The target is a DUF3791 domain-containing protein from Bacteroidales.

Target sequence: MDLEINDKNLYLLLPGKVSRMVQIYSHEYNIPIIEALKRFYLSDTYKKLADETTKLWHYGAVALYQEFIDELKNKENENGNK

Starting antibody Fv, numbered sequentially along each chain: VH: EVQLQESGTELVKPGASVKISCKASGYSSLDYLMHWVKQRPEQGLEWIGYISMKNLNTKYNEKFKVKATLTADQSSSTAYMQLNSLTSEDSAVYFCKRHDQLKLSDEYWGQGTTLTVSS VL: DIELTQSPSSLSASLGGKVTITCKASQDINDFLGWYQHKPGKGPRLLIHYTVLLEPGIPSRFRGSGSGRDYSFSISNLEGGDIATYYCLQKYQGYTFGGGTKLEIK

Predicted complex (target, then binder):
């Protein structure tokens, strides 16, 4: 990826809802925007979003953010208990 | 299970300095921020600053930029806050707070360190 | 720096009732506002982040709302365990707590 992705151009490369969701995540957790984007694209939430049959594409940015955060916290619970 | 253990209650004289510690246990990763928060009964809570345990970068509330110095020992997972030129206004309970950046745990708070500055 | 004006500074209410606390920012904080509960002898507890999102284990009788500069927090069906001081926190630019609201229950 030769284009440097930053807060100003993320929305040009992603649907507006995904771009806003990643910006919320990045800001809430003090994670660089590129790192936040990479984590989202590796997530099960993204896989569901990319599958039109799940209908997550119709969710607003905050709903997508909640879904992603819930996934991450669920994975933490599975690992943190051991 | 993550736990934060702060150093014990301190009684100090005006003009002195104090160094409060906050040791994280139960999880060895350094991918988190350690925040410091001041509590006074009549003034409520104030954010002091944070230090990144991974790269030791700091950010301060401008109000505390001269008063507080944040450091850390990565090998012991311990964060430190030094408070300088103590006055009675520095008498407070000081909390450390861990904010994970890779594992999205709930926030973790220390038990609080009571600092009393008396003449 | 961003200031948060939290109102009221204290409340007294009855069990089973409802209270509302407001938090007004000195500038638009783009919904980056959380709510904390603080009980004596314990560290603060995050209840709500990003204006509306309940933290795990927090019952739905706690609710946040607002946008721009104006934010609200409510507790319905008050219980004795809700006796605490509540704080808003903005994290849009730096970190600023509101002045706090002491809740007492009759």
């Amino acid at each position: 990826m030769d284009l440097e992705i930053n807060d100003k151009n993320l929305y040009l490369l992603l649907p507006g809802k995904v771009s806003r969701m990643v910006q919320i995540y990045s800001h809430e957790y003090n994670i660089p925007i590129i790192e936040a984007l990479k984590r989202f694209y590796l997530s099960d939430t993204y896989k569901k979003l990319a599958d039109e049959t799940t209908k997550l594409w119709h969710y607003g940015a905050v709903a997508l953010y909640q879904e992603f955060i819930d996934e991450l916290k669920n994975k933490e619970n599975e690992n943190g208990n051991k | 299970e993550v736990q934060l253990q702060e150093s014990g209650t301190e009684l100090v004289k005006p003009g002195a300095s104090v160094k409060i510690s906050c040791k994280a246990s139960g999880y060895s990763s350094l991918d988190y921020l350690m925040h410091w928060v001041k509590q006074r009964p009549e003034q409520g809570l104030e954010w002091i600053g944070y230090i990144s345990m991974k790269n030791l970068n700091t950010k301060y509330n401008e109000k505390f930029k001269v008063k507080a110095t944040l450091t850390a020992d990565q090998s012991s997972s311990t964060a430190y806050m030094q408070l300088n030129s103590l006055t009675s206004e520095d008498s407070a309970v000081y909390f450390c707070k861990r904010h994970d950046q890779l594992k999205l745990s709930d926030e973790y708070w220390g038990q609080g360190t009571t600092l009393t500055v008396s003449s | 720096d961003i200031e948060l004006t939290q109102s009221p500074s204290s409340l007294s209410a009855s069990l089973g009732g409802k209270v509302t606390i407001t938090c007004k920012a000195s500038q638009d904080i783009n919904d980056f506002l959380g709510w904390y509960q603080h009980k004596p002898g314990k560290g603060p507890r995050l209840l709500i982040h990003y204006t509306v999102l309940l933290e795990p284990g927090i019952p739905s009788r706690f609710r946040g709302s607002g946008s721009g500069r104006d934010y609200s927090f409510s507790i319905s069906n008050l219980e004795g365990g809700d006796i605490a001081t509540y704080y808003c926190l903005q994290k849009y630019q730096g970190y600023t707590f509101g002045g706090g609201t002491k809740l007492e229950i009759k």

All structures and effects of edits are inferred from computational predictions, not measured.

## Variant 1

Heavy L to W at position 104, combined with light Y to V at position 50, is predicted to diminish binding. In the starting design, heavy L104 in CDR-H3 rests against target Y25, Y29 and L72, while light Y50 in CDR-L2 hydrogen-bonds to target R20 and covers I24 and V62. The variant cannot be placed reliably. Tryptophan may be too bulky, or valine too short, and the starting design remains the incumbent.

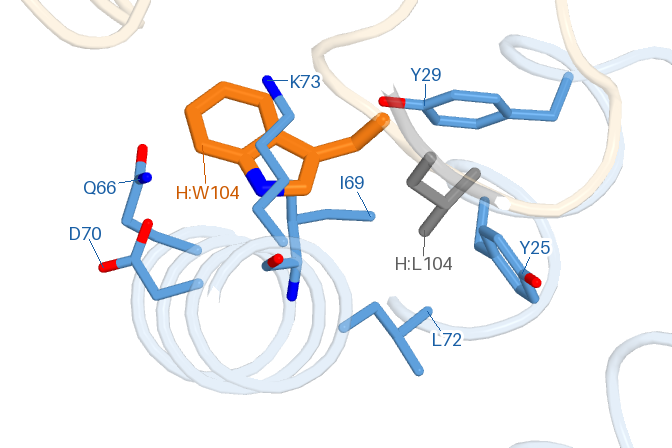
Heavy L to W at position 104, overlaid on the earlier pose, with the old side chain gray, the new one orange and target residues, including Y25, Y29 and L72, blue. Here and below, any dashes link polar atoms that lie close in one sampled model; the discussion ignores those that don't recur across predictions.

## Variant 2

With heavy K to F at position 103, the modelled interaction gets stronger. This CDR-H3 lysine lies against target E76, whereas phenylalanine meets both K75 and E76. Heavy H99 and Q101 also gain hydrogen bonds to the backbone of target E28 and Y29, respectively. The ring plausibly covers the aliphatic parts of the two charged side chains and helps seat the loop. This variant becomes the incumbent.

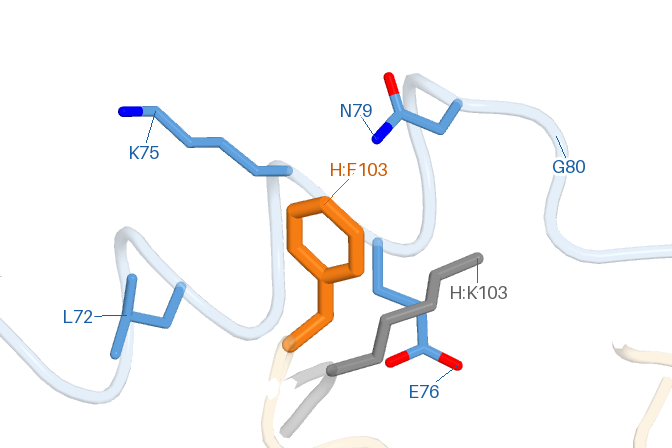
Heavy K to F at position 103, with target L72, K75 and E76.

## Variant 3

Heavy L to N at position 33 and heavy Y to V at position 108 together weaken the modelled interaction. Heavy L33 in CDR-H1 packs against target N30, which the more polar asparagine only grazes. Heavy position 108 has no lasting contact either way. Light P56 gains contact with target K73, but heavy Q101 loses its bond to the target Y29 backbone. Looser packing around target N30 may be responsible, although an indirect effect of the valine is possible.

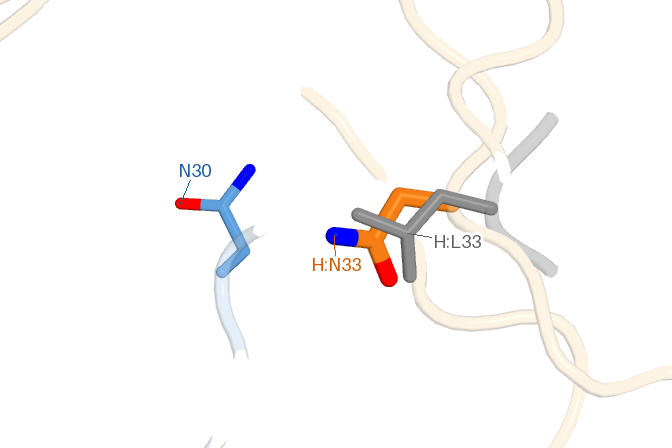
Heavy L to N at position 33, with target N30.

## Variant 4

Pairing heavy Y to M at position 27 with light F to L at position 32 is predicted to diminish binding sharply. In the incumbent, heavy Y27 in CDR-H1 touches target N81, and light F32 in CDR-L1 spans target I24, H27 and E28. No dependable pose emerges for the variant. Leucine may cover this helical surface less well than a flat ring, but the two edits cannot be separated.

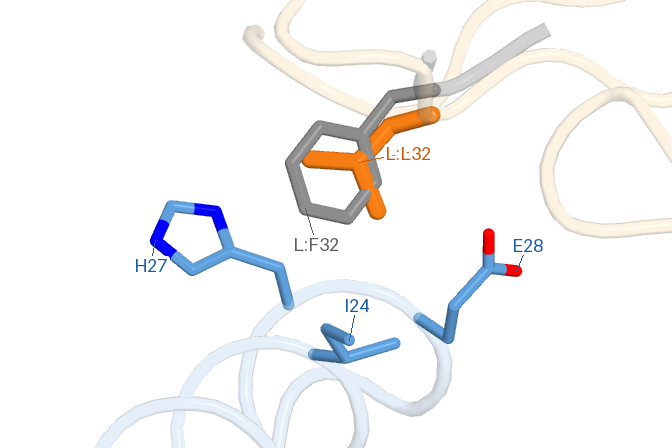
Light F to L at position 32, with target I24, H27 and E28.

## Variant 5

After heavy Y to G at position 50 and heavy S to G at position 105, the modelled interaction gets much weaker. Heavy Y50 and S105 only brush target N30 and E76, respectively; heavy G50 has no steady partner, and G105 skims target Y29. Heavy H99 and Q101 lose their bonds to the target E28 and Y29 backbone. Heavy F103 and L104 gain backbone hydrogen bonds, but heavy D106 approaches the like-charged target E76. The glycines may remove support that holds CDR-H3 in shape.

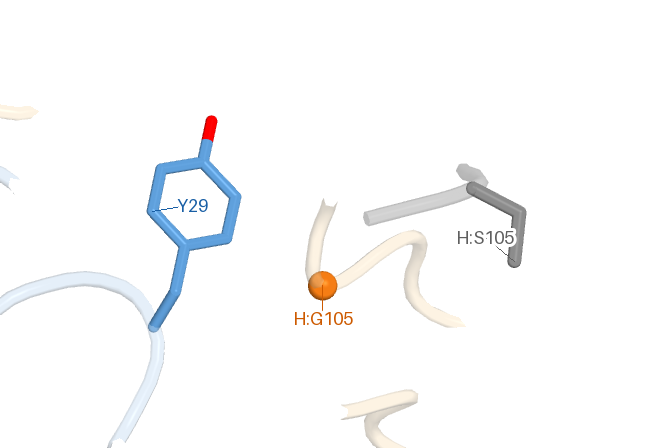
Heavy S to G at position 105, with target Y29 and the old binder overlaid on the new pose.

## Variant 6

Heavy H to F at position 99, with light F to R at position 32, greatly diminishes predicted binding. Heavy F99 still meets target Y29 but cannot supply histidine's hydrogen bond to the E28 backbone. Light R32 contacts and hydrogen-bonds to target H27, giving up I24 and E28. The pose shifts, and light Y50 loses its bond to target R20. Arginine may be a poor partner for the nonpolar target I24, though either edit could contribute.

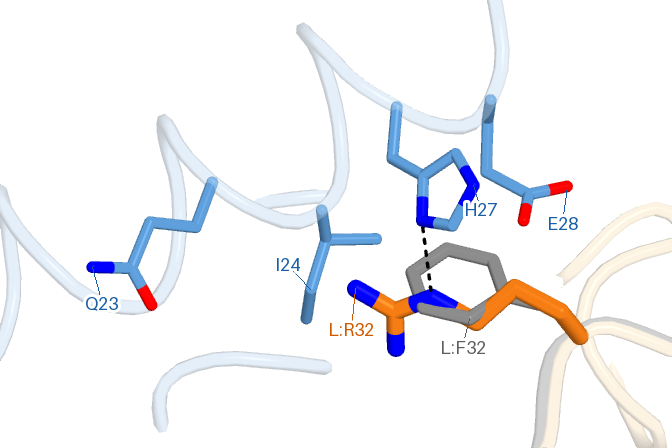
Light F to R at position 32, with target Q23, I24, H27 and E28.

## Variant 7

Heavy D to P at position 106 and light L to I at position 53 are together predicted to boost binding. Heavy position 106 has no steady target contact before or after; proline may stiffen CDR-H3, and it removes a negative charge from a loop near target E76. In CDR-L2, light I53 keeps leucine's contact with target Y65 and exchanges V62 for Q66. The contacts do not clearly explain the gain. Both edits pass into the new incumbent.

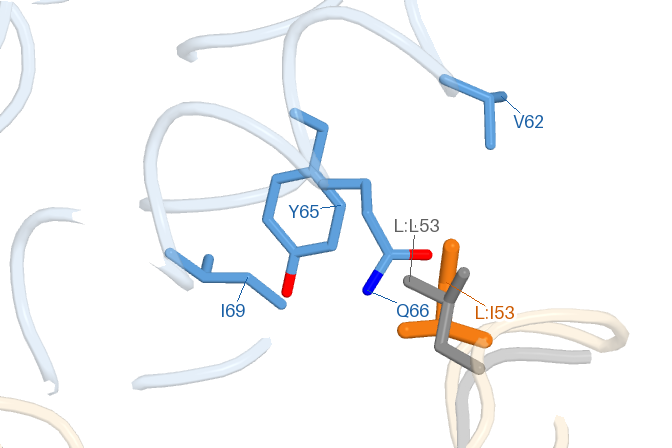
Light L to I at position 53, with target V62, Y65, Q66 and I69.

## Variant 8

With heavy S to N at position 52 and light F to Y at position 32, the modelled interaction gets weaker. Heavy position 52 stays without a regular partner. Light Y32 retains target H27 and E28 but loses I24, suggesting that the added hydroxyl displaces the ring. Heavy L104 and light Y50 gain contacts, while heavy H99 loses its bond to target E28 and heavy F103 leaves target K75.

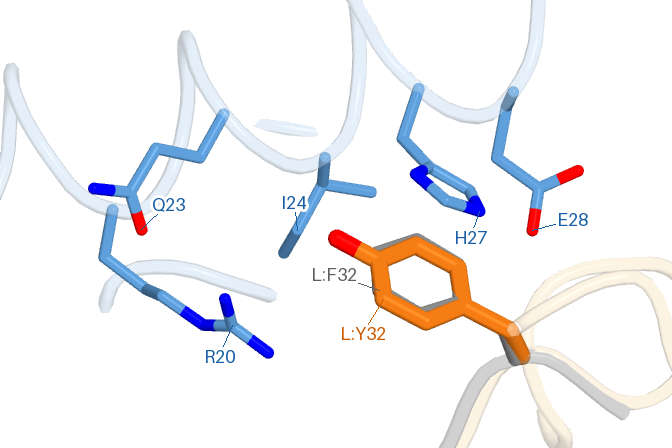
Light F to Y at position 32, with target I24, H27 and E28.

## Variant 9

Heavy F to I at position 103, alongside light H to V at position 49, produces a large drop in predicted binding. Heavy F103 covers target K75 and E76. Light H49, a framework residue, contacts target E28 and Y65 and hydrogen-bonds to the latter. The new arrangement is uncertain, but both edits replace rings with smaller branched side chains, and valine cannot reproduce that hydrogen bond.

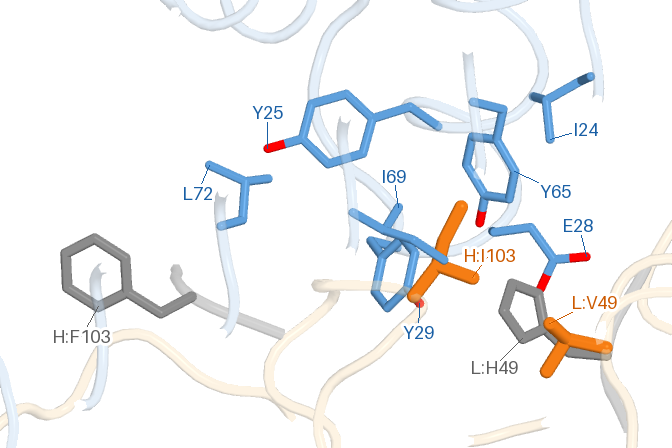
Heavy F to I at position 103 and light H to V at position 49, overlaid on the earlier pose, with target E28, Y65 and L72.

## Variant 10

On its own, heavy Q to R at position 101 is predicted to diminish binding. Glutamine hydrogen-bonds to the backbone of target Y29 and N30, where a helix gives way to a loop. Arginine keeps the N30 bond and the main-chain bond to target R39, but loses the Y29 bond. Heavy F103 also leaves target K75, although heavy L104 and light Y50 add contacts. The shorter, neutral amide seems better matched to this backbone.

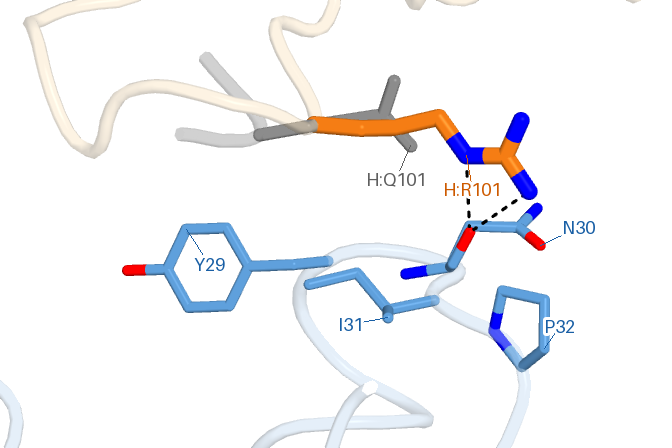
Heavy Q to R at position 101, with target Y29, N30, I31 and P32.

## Variant 11

Light K to L at position 91 makes the modelled interaction far weaker. This CDR-L3 lysine lies along target E28, forms a salt bridge with it and hydrogen-bonds to its backbone, while its own backbone bonds to target H27. The leucine variant has no trustworthy placement. Leucine offers neither a charge nor a side-chain donor, so lost polar pairing with target E28 is the likely cause.

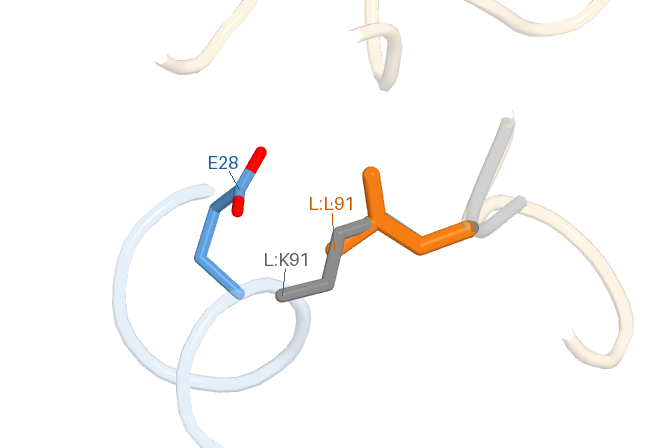
Light K to L at position 91, overlaid on the earlier pose, with target E28.

## Variant 12

When heavy F to H at position 103 accompanies light H to K at position 49, predicted binding falls steeply. The model settles on no clear pose. Histidine offers target K75 and E76 a smaller, more polar ring. Lysine could in principle pair with target E28, but may not reproduce the fit of light H49 against target Y65. As in variant 9, either position could account for the loss.

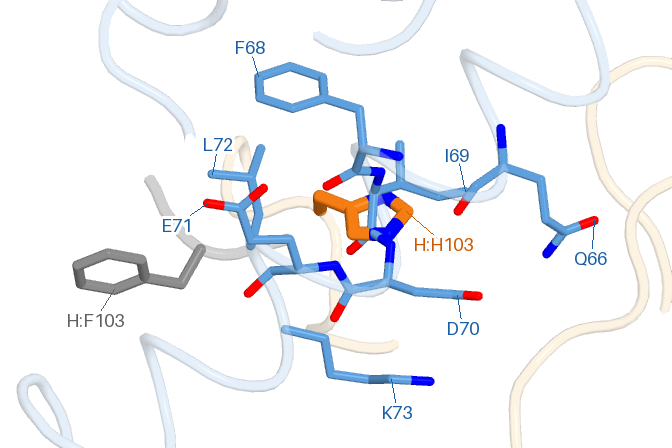
Heavy F to H at position 103, overlaid on the earlier pose, with target I69, L72 and K73.

## Variant 13

Heavy S to R at position 105 and light Y to Q at position 95 leave predicted binding essentially unchanged. Heavy R105 replaces serine's backbone hydrogen bond to target E76 with packing and a salt bridge. In CDR-L3, light Q95 loses tyrosine's hydrogen bond to target N30. The gain and loss may cancel, or both may be minor. Neither edit is carried forward.

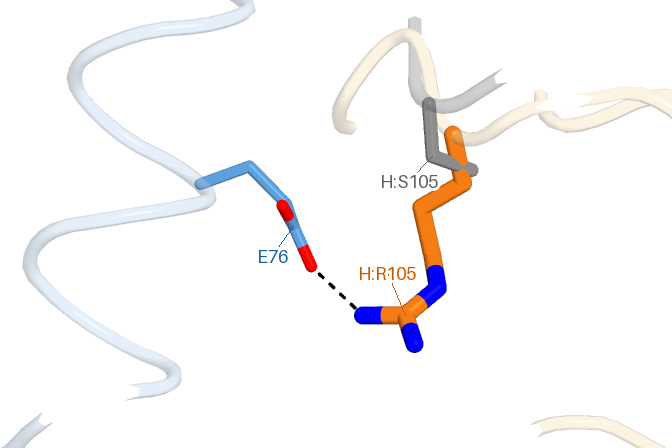
Heavy S to R at position 105, with target E76.

## Variant 14

Following heavy N to D at position 55 and heavy H to L at position 99, the modelled interaction gets stronger. Heavy position 55, in CDR-H2, makes no persistent contact in either form. Heavy L99 gives up the hydrogen bond to the target E28 backbone but still packs against Y29, and heavy L104 gains target K73. Leucine may fit here better than histidine or the phenylalanine of variant 6, although no variant isolates it. The incumbent takes on both edits.

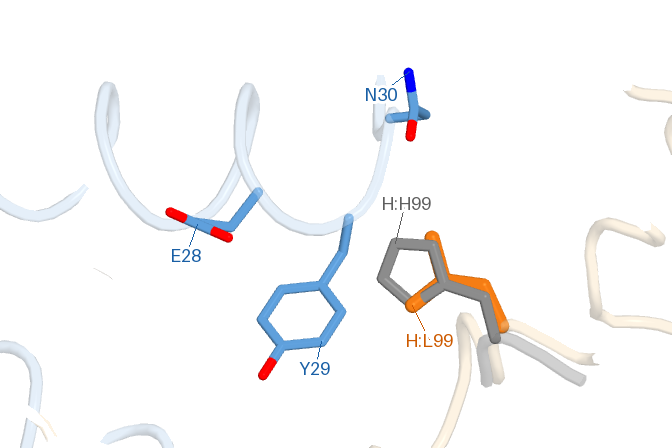
Heavy H to L at position 99, with target E28, Y29 and N30.

## Variant 15

Light Y to K at position 50 is predicted to diminish binding severely. Tyrosine hydrogen-bonds to target R20 and lies on I24 and V62, whereas the lysine variant cannot be positioned with confidence. Lysine would bring a positive charge near target R20. Like the valine of variant 1, it also lacks the ring and hydroxyl that appear to suit this partly nonpolar patch.

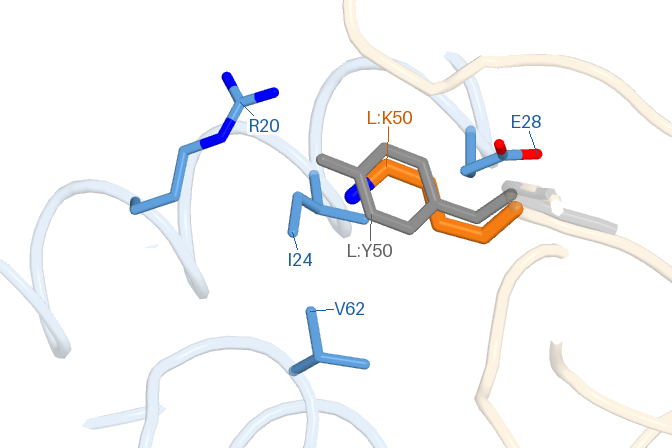
Light Y to K at position 50, overlaid on the earlier pose, with target R20, I24, E28 and V62.

## Final design

Variant 14 is the best overall, with a confidently modelled interface and much stronger predicted binding than the start. Its accumulated edits give heavy D55, L99, F103 and P106, and light I53.

Final sequence: VH: EVQLQESGTELVKPGASVKISCKASGYSSLDYLMHWVKQRPEQGLEWIGYISMKDLNTKYNEKFKVKATLTADQSSSTAYMQLNSLTSEDSAVYFCKRLDQLFLSPEYWGQGTTLTVSS VL: DIELTQSPSSLSASLGGKVTITCKASQDINDFLGWYQHKPGKGPRLLIHYTVILEPGIPSRFRGSGSGRDYSFSISNLEGGDIATYYCLQKYQGYTFGGGTKLEIK

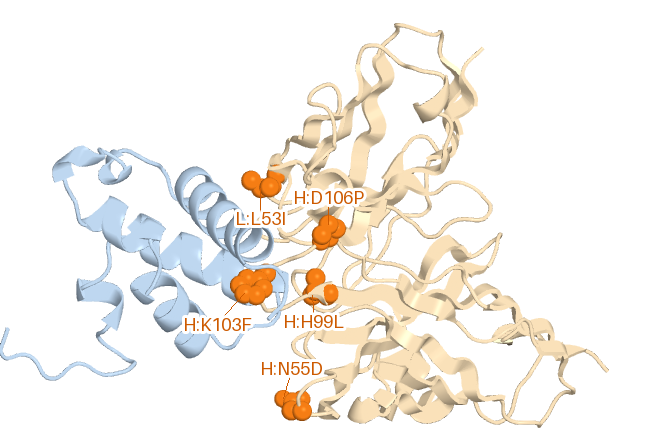
The final complex, with the target pale blue, the binder pale orange and side chains that differ from the start as orange spheres.

On the light chain, the predictions favor a positive hydrogen-bond donor at position 91 for target E28, and tyrosine at position 50 for target R20, I24 and V62. Paired edits suggest, less firmly, keeping light F32 across target I24, H27 and E28, and light H49 against target Y65.

On the heavy chain, they favor a nonpolar aromatic ring at position 103 over target K75 and E76, and a neutral amide at position 101 for the target Y29 and N30 backbone. Paired edits also support leucine at heavy positions 33, 99 and 104, packing around target Y25, Y29, N30 and L72, and heavy P106 together with light I53.

The predictions argue against removing the charge of light K91, putting lysine at light position 50 or putting arginine at heavy position 101. More tentatively, they disfavor replacing the rings of light F32 and H49, enlarging heavy L104, or introducing glycines at heavy positions 50 and 105.